Student: The target is a MazF family toxin from Lentilactobacillus parafarraginis.

Target sequence: MTIDPFDVAWMYVGFVQGQGGKKRPILILKSQDNQLFFYAITSKFIQKSATIQKQSAPIMKWREVGGLTKPSVIDVGQIFSVDISATDTIEVTGHLTREDVINLKQTVERFEAFRS

Starting nanobody, numbered sequentially along the chain: QVQLVESGGGLVQTGGSLRLSCAASGRTFSIDAMGWFRQAPGKEREFVSSIYLKSGIKFYANSVKGRFTISRDNAKNTVYLQMNSLKAEDTAVYYCAAQEGDDDDSFNAEDFDYWGQGTQVTVSS

Predicted complex (target, then binder):
Amino acid sequence: MTIDPFDVAWMYVGFVQGQGGKKRPILILKSQDNQLFFYAITSKFIQKSATIQKQSAPIMKWREVGGLTKPSVIDVGQIFSVDISATDTIEVTGHLTREDVINLKQTVERFEAFRS
Amino acid sequence: QVQLVESGGGLVQTGGSLRLSCAASGRTFSIDAMGWFRQAPGKEREFVSSIYLKSGIKFYANSVKGRFTISRDNAKNTVYLQMNSLKAEDTAVYYCAAQEGDDDDSFNAEDFDYWGQGTQVTVSS
């Protein structure tokens, strides 16, 4: 399986894949020791509290990324992991633009400075 | 509408193991995911692990990967958190939480609809 940092992927989390099953977008960070590490992607930015909005990096060029059909943000508040054995439920659909990688890194730096 | 009851907390030595249980009751058919958060004194409640009940896909915070395992028993509407190789920094109140059918992509505490009362885990040397 070929998965690169800053790939955008969809993870199937519903009961029936492909028949209206639930999929969630994620931003790939790395794979290591049979684990996949990622940030969650969400389109529900407006519905989040101000605290969660501050840990969100907008994907400004979301139309160019691949696999995103609406404005989306990256929630950098938590790095998640999943066993790589679940890779048959993960579909890489795109990759962040250079501009959005820069914005993401700036958001992570600001968020980590705020927490420390 | 949904009640969550944790059990299994306690005192354990560094390097030891502990298994938490969370039984869900009530209108559980709408629950998409269940999981665990923890809160140490003076800190904010932080995500530990979650599982989608139908697919069985499991999520872990980076700080517990490889040490903690979440599992489910759908017949009992119960999830478990097996905690191995416990460290002093794992000391916290552990809360079970449940998220109703929603396409929310995040596991922040505000994204969960139901909460248990919490169970204390204390790791001592």

Every structure and outcome here is a computer prediction, not a measurement.

What happens with D104S and E110I in the binder's CDR3?

Tutor: D104 forms a salt bridge with the target's K48, while E110 hydrogen-bonds to its S49 and touches I52. The variant is predicted to bind far more weakly, and has no reliable pose. Removing two acids near a lysine may be costly, though neither substitution can be blamed alone.

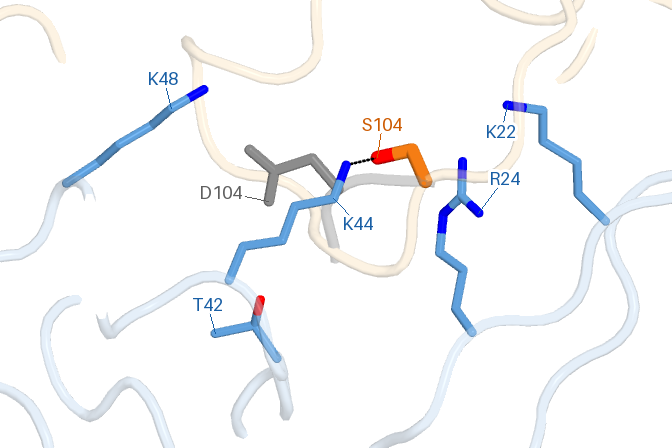
D104S near target K22, R24, K44 and K48, with the old side chain gray, the new one orange and target residues blue. Throughout, dashed lines are the polar contacts of just the one model drawn; the text follows the consensus of the predictions, so the two can differ.

Student: And S106D with E110Y?

Tutor: S106 only grazes the target's R24, A40, K48 and D75, and E110 is the partner of S49. This pair underperforms in silico. Its placement is uncertain, so contacts cannot explain why.

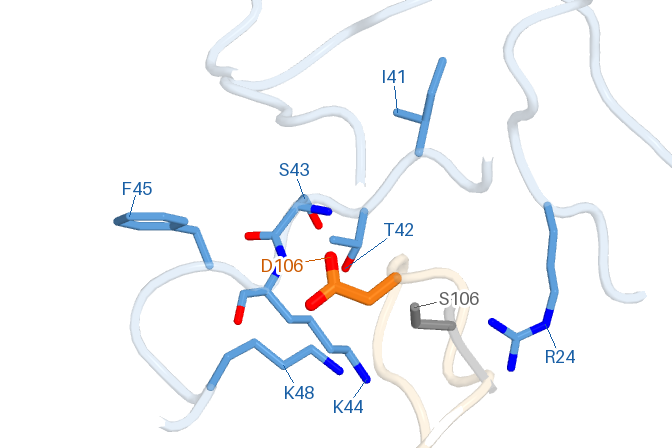
S106D laid onto the earlier pose, near target R24, T42, K44 and K48.

Student: What about I57F with E110R?

Tutor: I57, in CDR2, rests against the target's M11, V13 and T89, and E110 again holds S49. The variant scores far below the start, without a dependable pose. Arginine might be repelled by the target's K48, or phenylalanine might crowd its site.

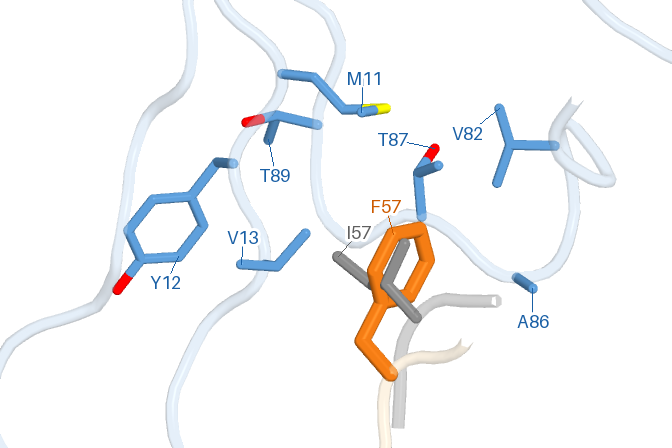
I57F among target M11, V13, V82 and T89.

Student: How do S55H and D102Y fare?

Tutor: S55 touches the target's V13 and hydrogen-bonds to its backbone. D102 pairs with the target's K44 and bonds through its own backbone to K22. The change is predicted to be strongly deleterious. No pose is trustworthy, so added bulk and lost charge are only guesses at the cause.

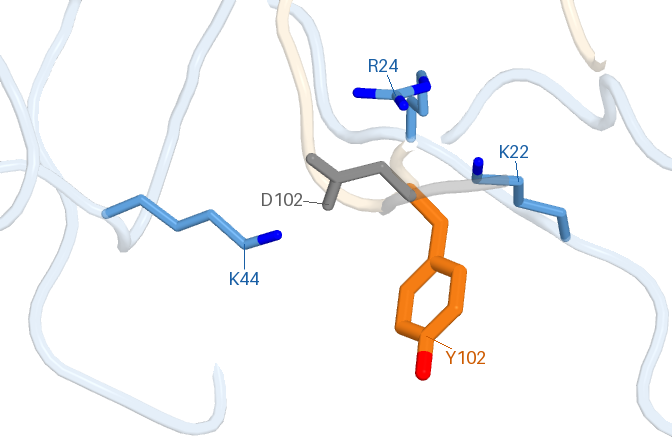
D102Y laid onto the earlier pose, beside target K22, R24 and K44.

Student: What do S106T and N108W do?

Tutor: S106 has only glancing contacts, while N108 touches the target's I52 and hydrogen-bonds to Q55 and D75. This variant is predicted to bind more tightly and becomes the running best. W108 lies against the target's A40, T42, K48, I52 and D75, still bonding to D75, whereas T106 makes no steady contact. Tryptophan offers a broad surface along with a hydrogen-bond donor, making it the likelier cause, although it is not tested alone.

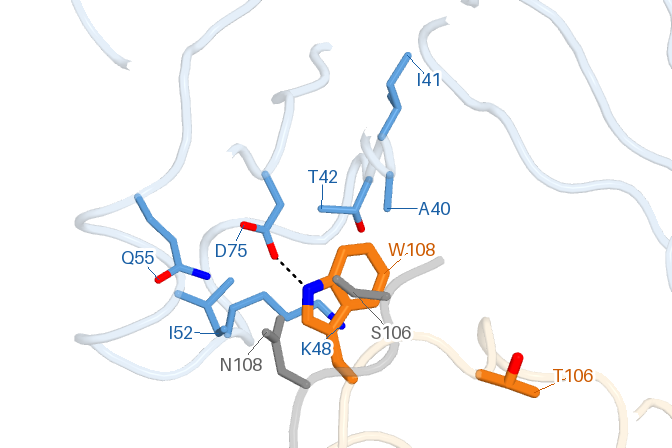
N108W and S106T, with target A40, T42, K48, I52, Q55 and D75.

Student: On that background, what about F59V?

Tutor: F59, in CDR2, lies across the target's M11, V13, F38 and V82. The variant scores far above the running best and replaces it. V59 touches the target's F80 instead, and the binder's I57 regains contact with T89. Perhaps the smaller side chain lets the binder settle more comfortably on this hydrophobic strand surface. A residue that touches more does not necessarily fit better.

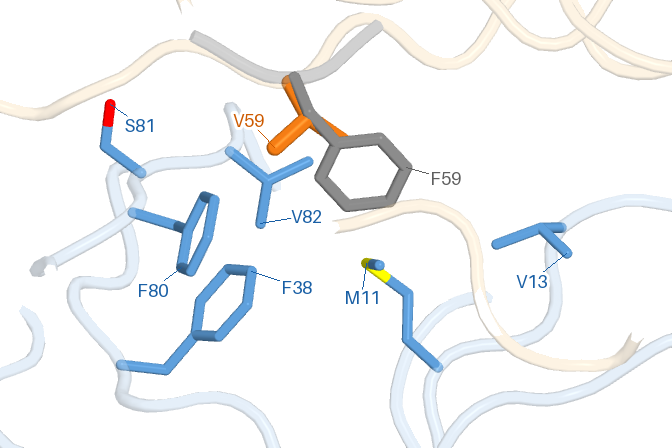
F59V beside target M11, V13, F38, F80 and V82.

Student: How about Y52R with E100L?

Tutor: Y52 leans on the target's V13, and E100 has no steady target contact. Together the substitutions are predicted to bind much worse. R52 still reaches V13 and L100 stays out of contact, but the binder's S55 loses its bond to the V13 backbone. A positive charge near the target's R24 may be unwelcome, or E100L may disturb CDR3.

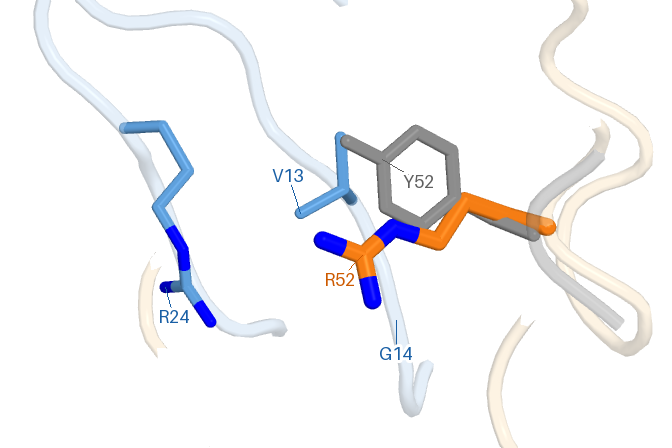
Y52R near target V13, G14 and R24.

Student: And Y52D by itself?

Tutor: It replaces the same ring against the target's V13, and is predicted to be deleterious. D52 keeps that contact and adds a hydrogen bond to the target's G14 backbone, while the binder's S55 again loses its bond. Since both charges fare poorly, an uncharged ring probably suits the neighboring valine better.

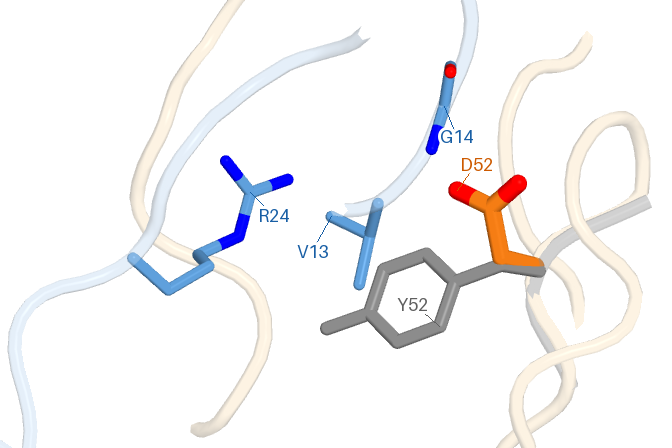
Y52D near target V13, G14 and R24.

Student: What does F107I do?

Tutor: F107, in CDR3, nestles among the target's M11, R24, F38, A40 and F80. The variant is predicted to bind far more weakly. Of those partners, I107 retains only F80. Isoleucine is also hydrophobic, so the site seems to need the ring's reach and flat shape.

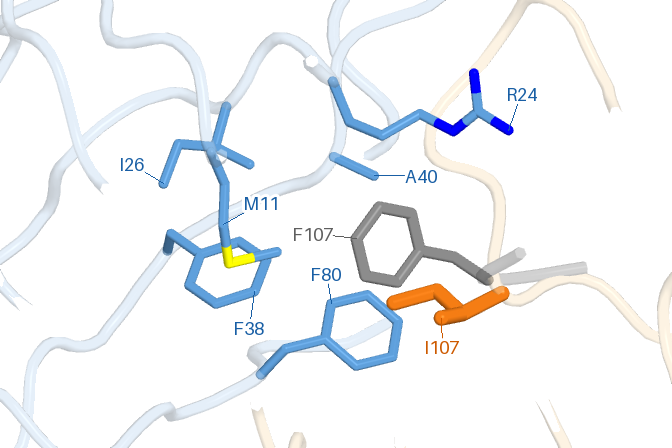
F107I among target M11, R24, I26, F38, A40 and F80.

Student: What if Y52D is combined with F107H?

Tutor: That changes both the ring on the target's V13 and the ring between its M11, F38 and F80. The combination underperforms badly in silico, with no credible pose. Histidine may be too polar for this site, but Y52D already carries a cost of its own.

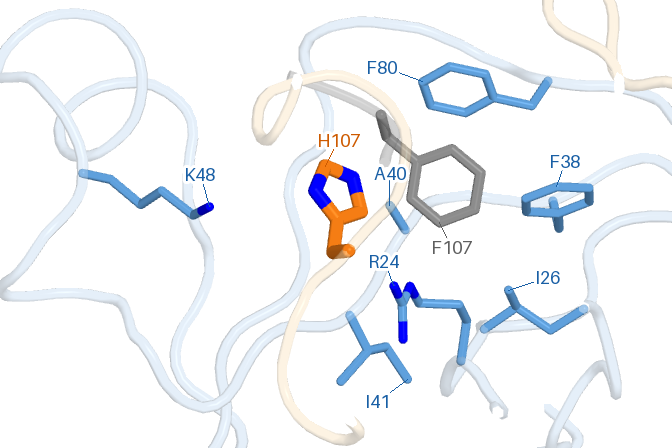
F107H laid onto the earlier pose, near target R24, F38, A40 and F80.

Student: What about V59F with T106P?

Tutor: V59 touches the target's F80, and T106 just brushes R24. The pair is predicted to be neutral, so the running best stays. F59 returns to the target's M11, F38 and V82, and P106 has no steady contact. The binder's D103 and D105 gain contacts with K44 and R24, respectively. Given valine's earlier advantage, proline may compensate by reshaping the loop, but that is uncertain.

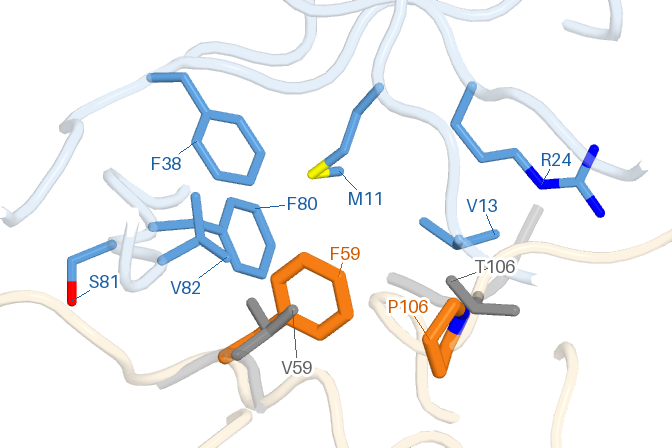
V59F and T106P, with target M11, R24, F38, F80 and V82.

Student: How do F107S and E110Y do together?

Tutor: F107 fills the hydrophobic site around the target's F38, while E110 now touches K48 and bonds to the S49 backbone. The variant scores below the running best. S107 merely skims the target's T42. Y110 meets K48, I52 and D75, but the binder's W108 loses T42, K48 and I52. Tyrosine may be displacing tryptophan while serine leaves the hydrophobic site empty.

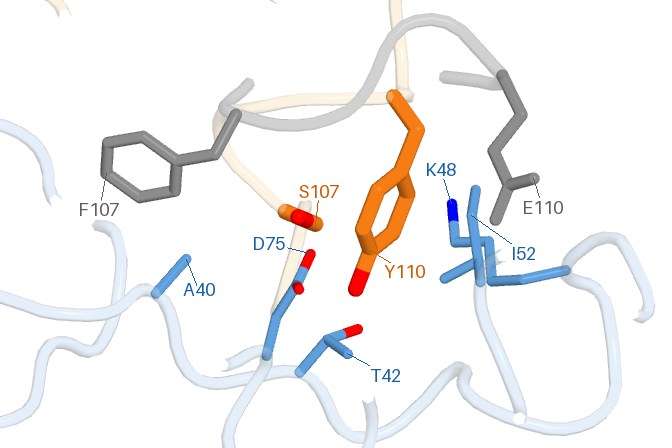
F107S and E110Y, with the old binder laid onto the new pose, near target T42, K48, I52 and D75.

Student: And V59F with D104E?

Tutor: V59 sits against the target's F80, and D104 now bonds through its backbone to R24. This variant is predicted to bind worse. E104 keeps that bond and adds a salt bridge with the target's K44, while F59 covers M11, V13, F38 and V82. The returning ring probably outweighs any benefit from the bridge.

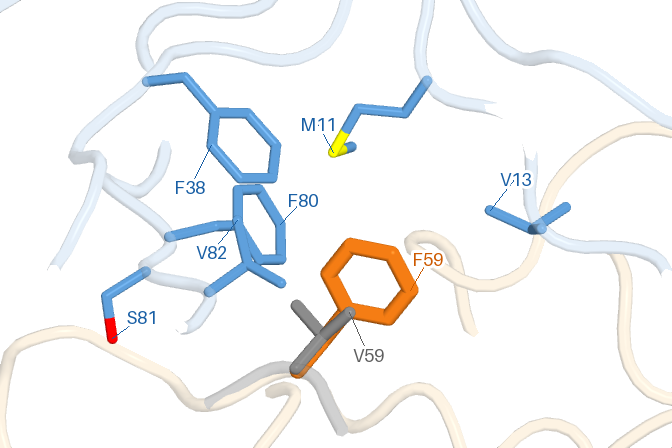
V59F beside target M11, V13, F38, F80 and V82.

Student: What happens with V59Y and D105F?

Tutor: V59 contacts the target's F80, and D105 hydrogen-bonds to T42 and forms a salt bridge with K48. A large loss of binding is predicted, and the pose is unreliable. Both are suspects: one puts a ring where valine does well, and the other removes a well-paired acid.

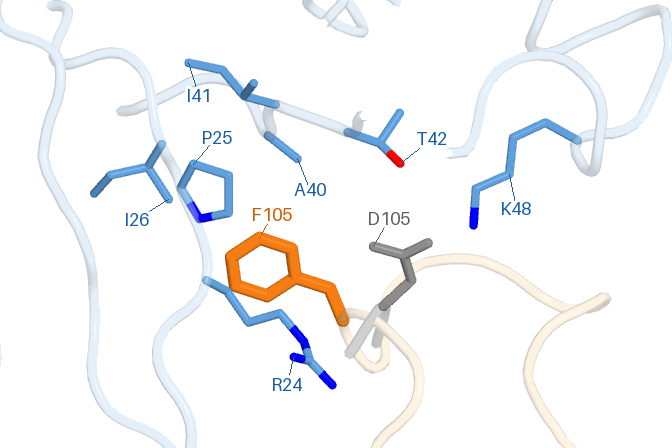
D105F near target R24, A40, T42 and K48.

Student: How about T106P with W108F?

Tutor: T106 grazes the target's R24, while W108 spans A40, T42, K48, I52 and D75 and bonds to the last. The variant underperforms in silico. P106 makes no steady contact, and F108 keeps only I52 and D75, without the hydrogen bond. Since proline appears in a neutral variant, the smaller ring with no donor is the likelier cause.

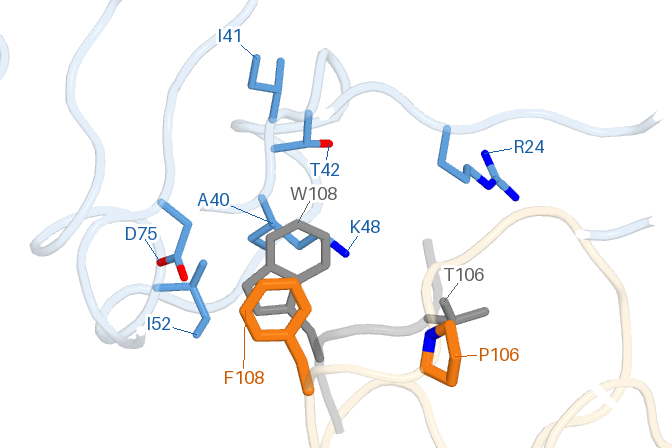
W108F and T106P, with target R24, A40, T42, K48, I52 and D75.

Student: And D103Y with D104W?

Tutor: Both aspartates bond through their backbones to the target's R24, and D103 also pairs with K44. The substitutions are predicted to be deleterious. Y103 has no steady contact, and W104 lies along the target's K22 and R24. Aromatic bulk seems a poor replacement for polar bonds on this basic patch.

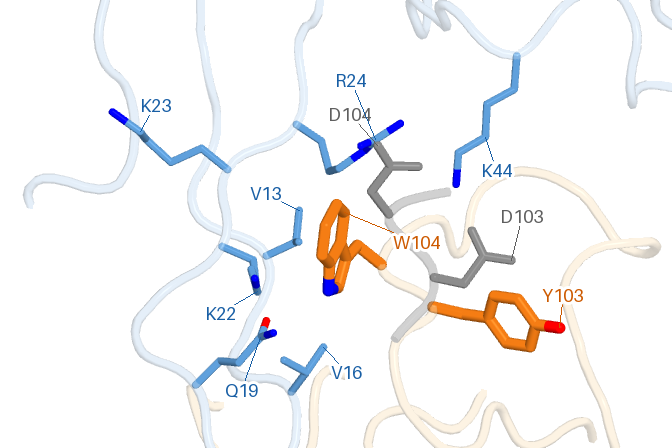
D104W and D103Y near target K22, R24 and K44.

Student: What about M34V with V59F?

Tutor: M34, in CDR1, has no steady target contact, and V59 touches the target's F80. The variant is predicted to bind more weakly. V34 also stays clear of the target, while F59 again covers M11, V13, F38 and V82. That fits a preference for valine at 59, though M34V could act within the binder's fold.

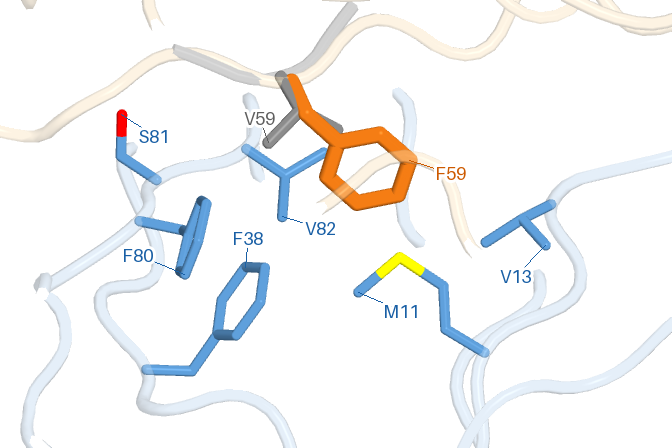
V59F against target M11, V13, F38, F80 and V82.

Student: What do S55P and D104N do?

Tutor: S55 bonds to the target's V13 backbone, and D104 uses its own backbone to bond to R24. This variant outperforms the running best in silico and takes its place. P55 gives up the bond and rests on the target's T89, while the N104 backbone bonds to both K22 and R24. In CDR1, F29 gains the target's Q17, and D32 trades its K22 salt bridge for contacts with F15 and V16. Proline may stiffen CDR2 and asparagine may ease repulsion among CDR3's acids, but their effects cannot be separated.

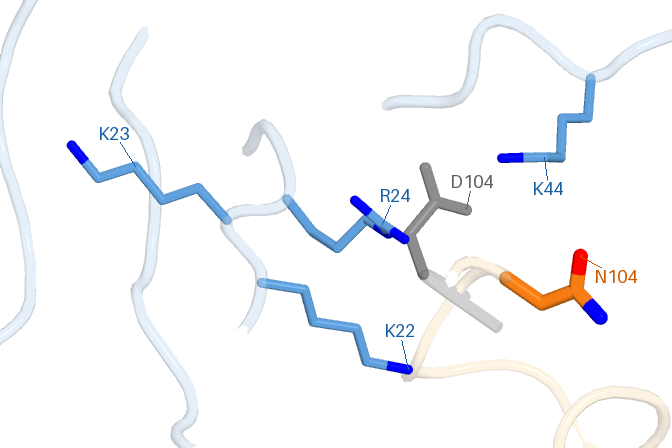
D104N near target K22, R24 and K44.

Student: Which design is best overall?

Tutor: That one, carrying S55P, F59V, D104N, S106T and N108W. It is predicted to bind far better than the start, with a confidently modelled interface.

Final sequence: QVQLVESGGGLVQTGGSLRLSCAASGRTFSIDAMGWFRQAPGKEREFVSSIYLKPGIKVYANSVKGRFTISRDNAKNTVYLQMNSLKAEDTAVYYCAAQEGDDNDTFWAEDFDYWGQGTQVTVSS

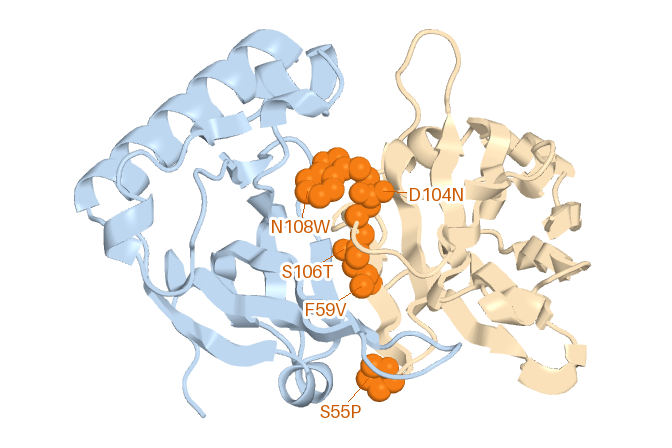
The final complex, with the target pale blue, the binder pale orange and side chains that differ from the start as orange spheres.

Student: So what does this target want from a binder?

Tutor: The predictions favor two large rings in CDR3: phenylalanine at 107 against the target's M11, I26, F38, A40 and F80, and tryptophan at 108, lying between T42, K48 and I52 and bonding to D75. In CDR2 they favor a small valine at 59 beside the target's F80 and V82, and tyrosine at 52 against V13. The binder's I57 and P55 cover the target's T89, while its Y60 and N62 make backbone bonds to S81 and I79.

The target's K22, R24 and K48 appear to want acidic partners, supplied by the binder's D102, D103, D105, E110 and D111, with neutral asparagine accepted at 104. That evidence is softer, because these acids are never replaced singly.

The predictions argue against shrinking the rings at 107 or 108, putting a charge at 52, restoring a ring at 59, or trading CDR3's acids for bulky hydrophobic residues.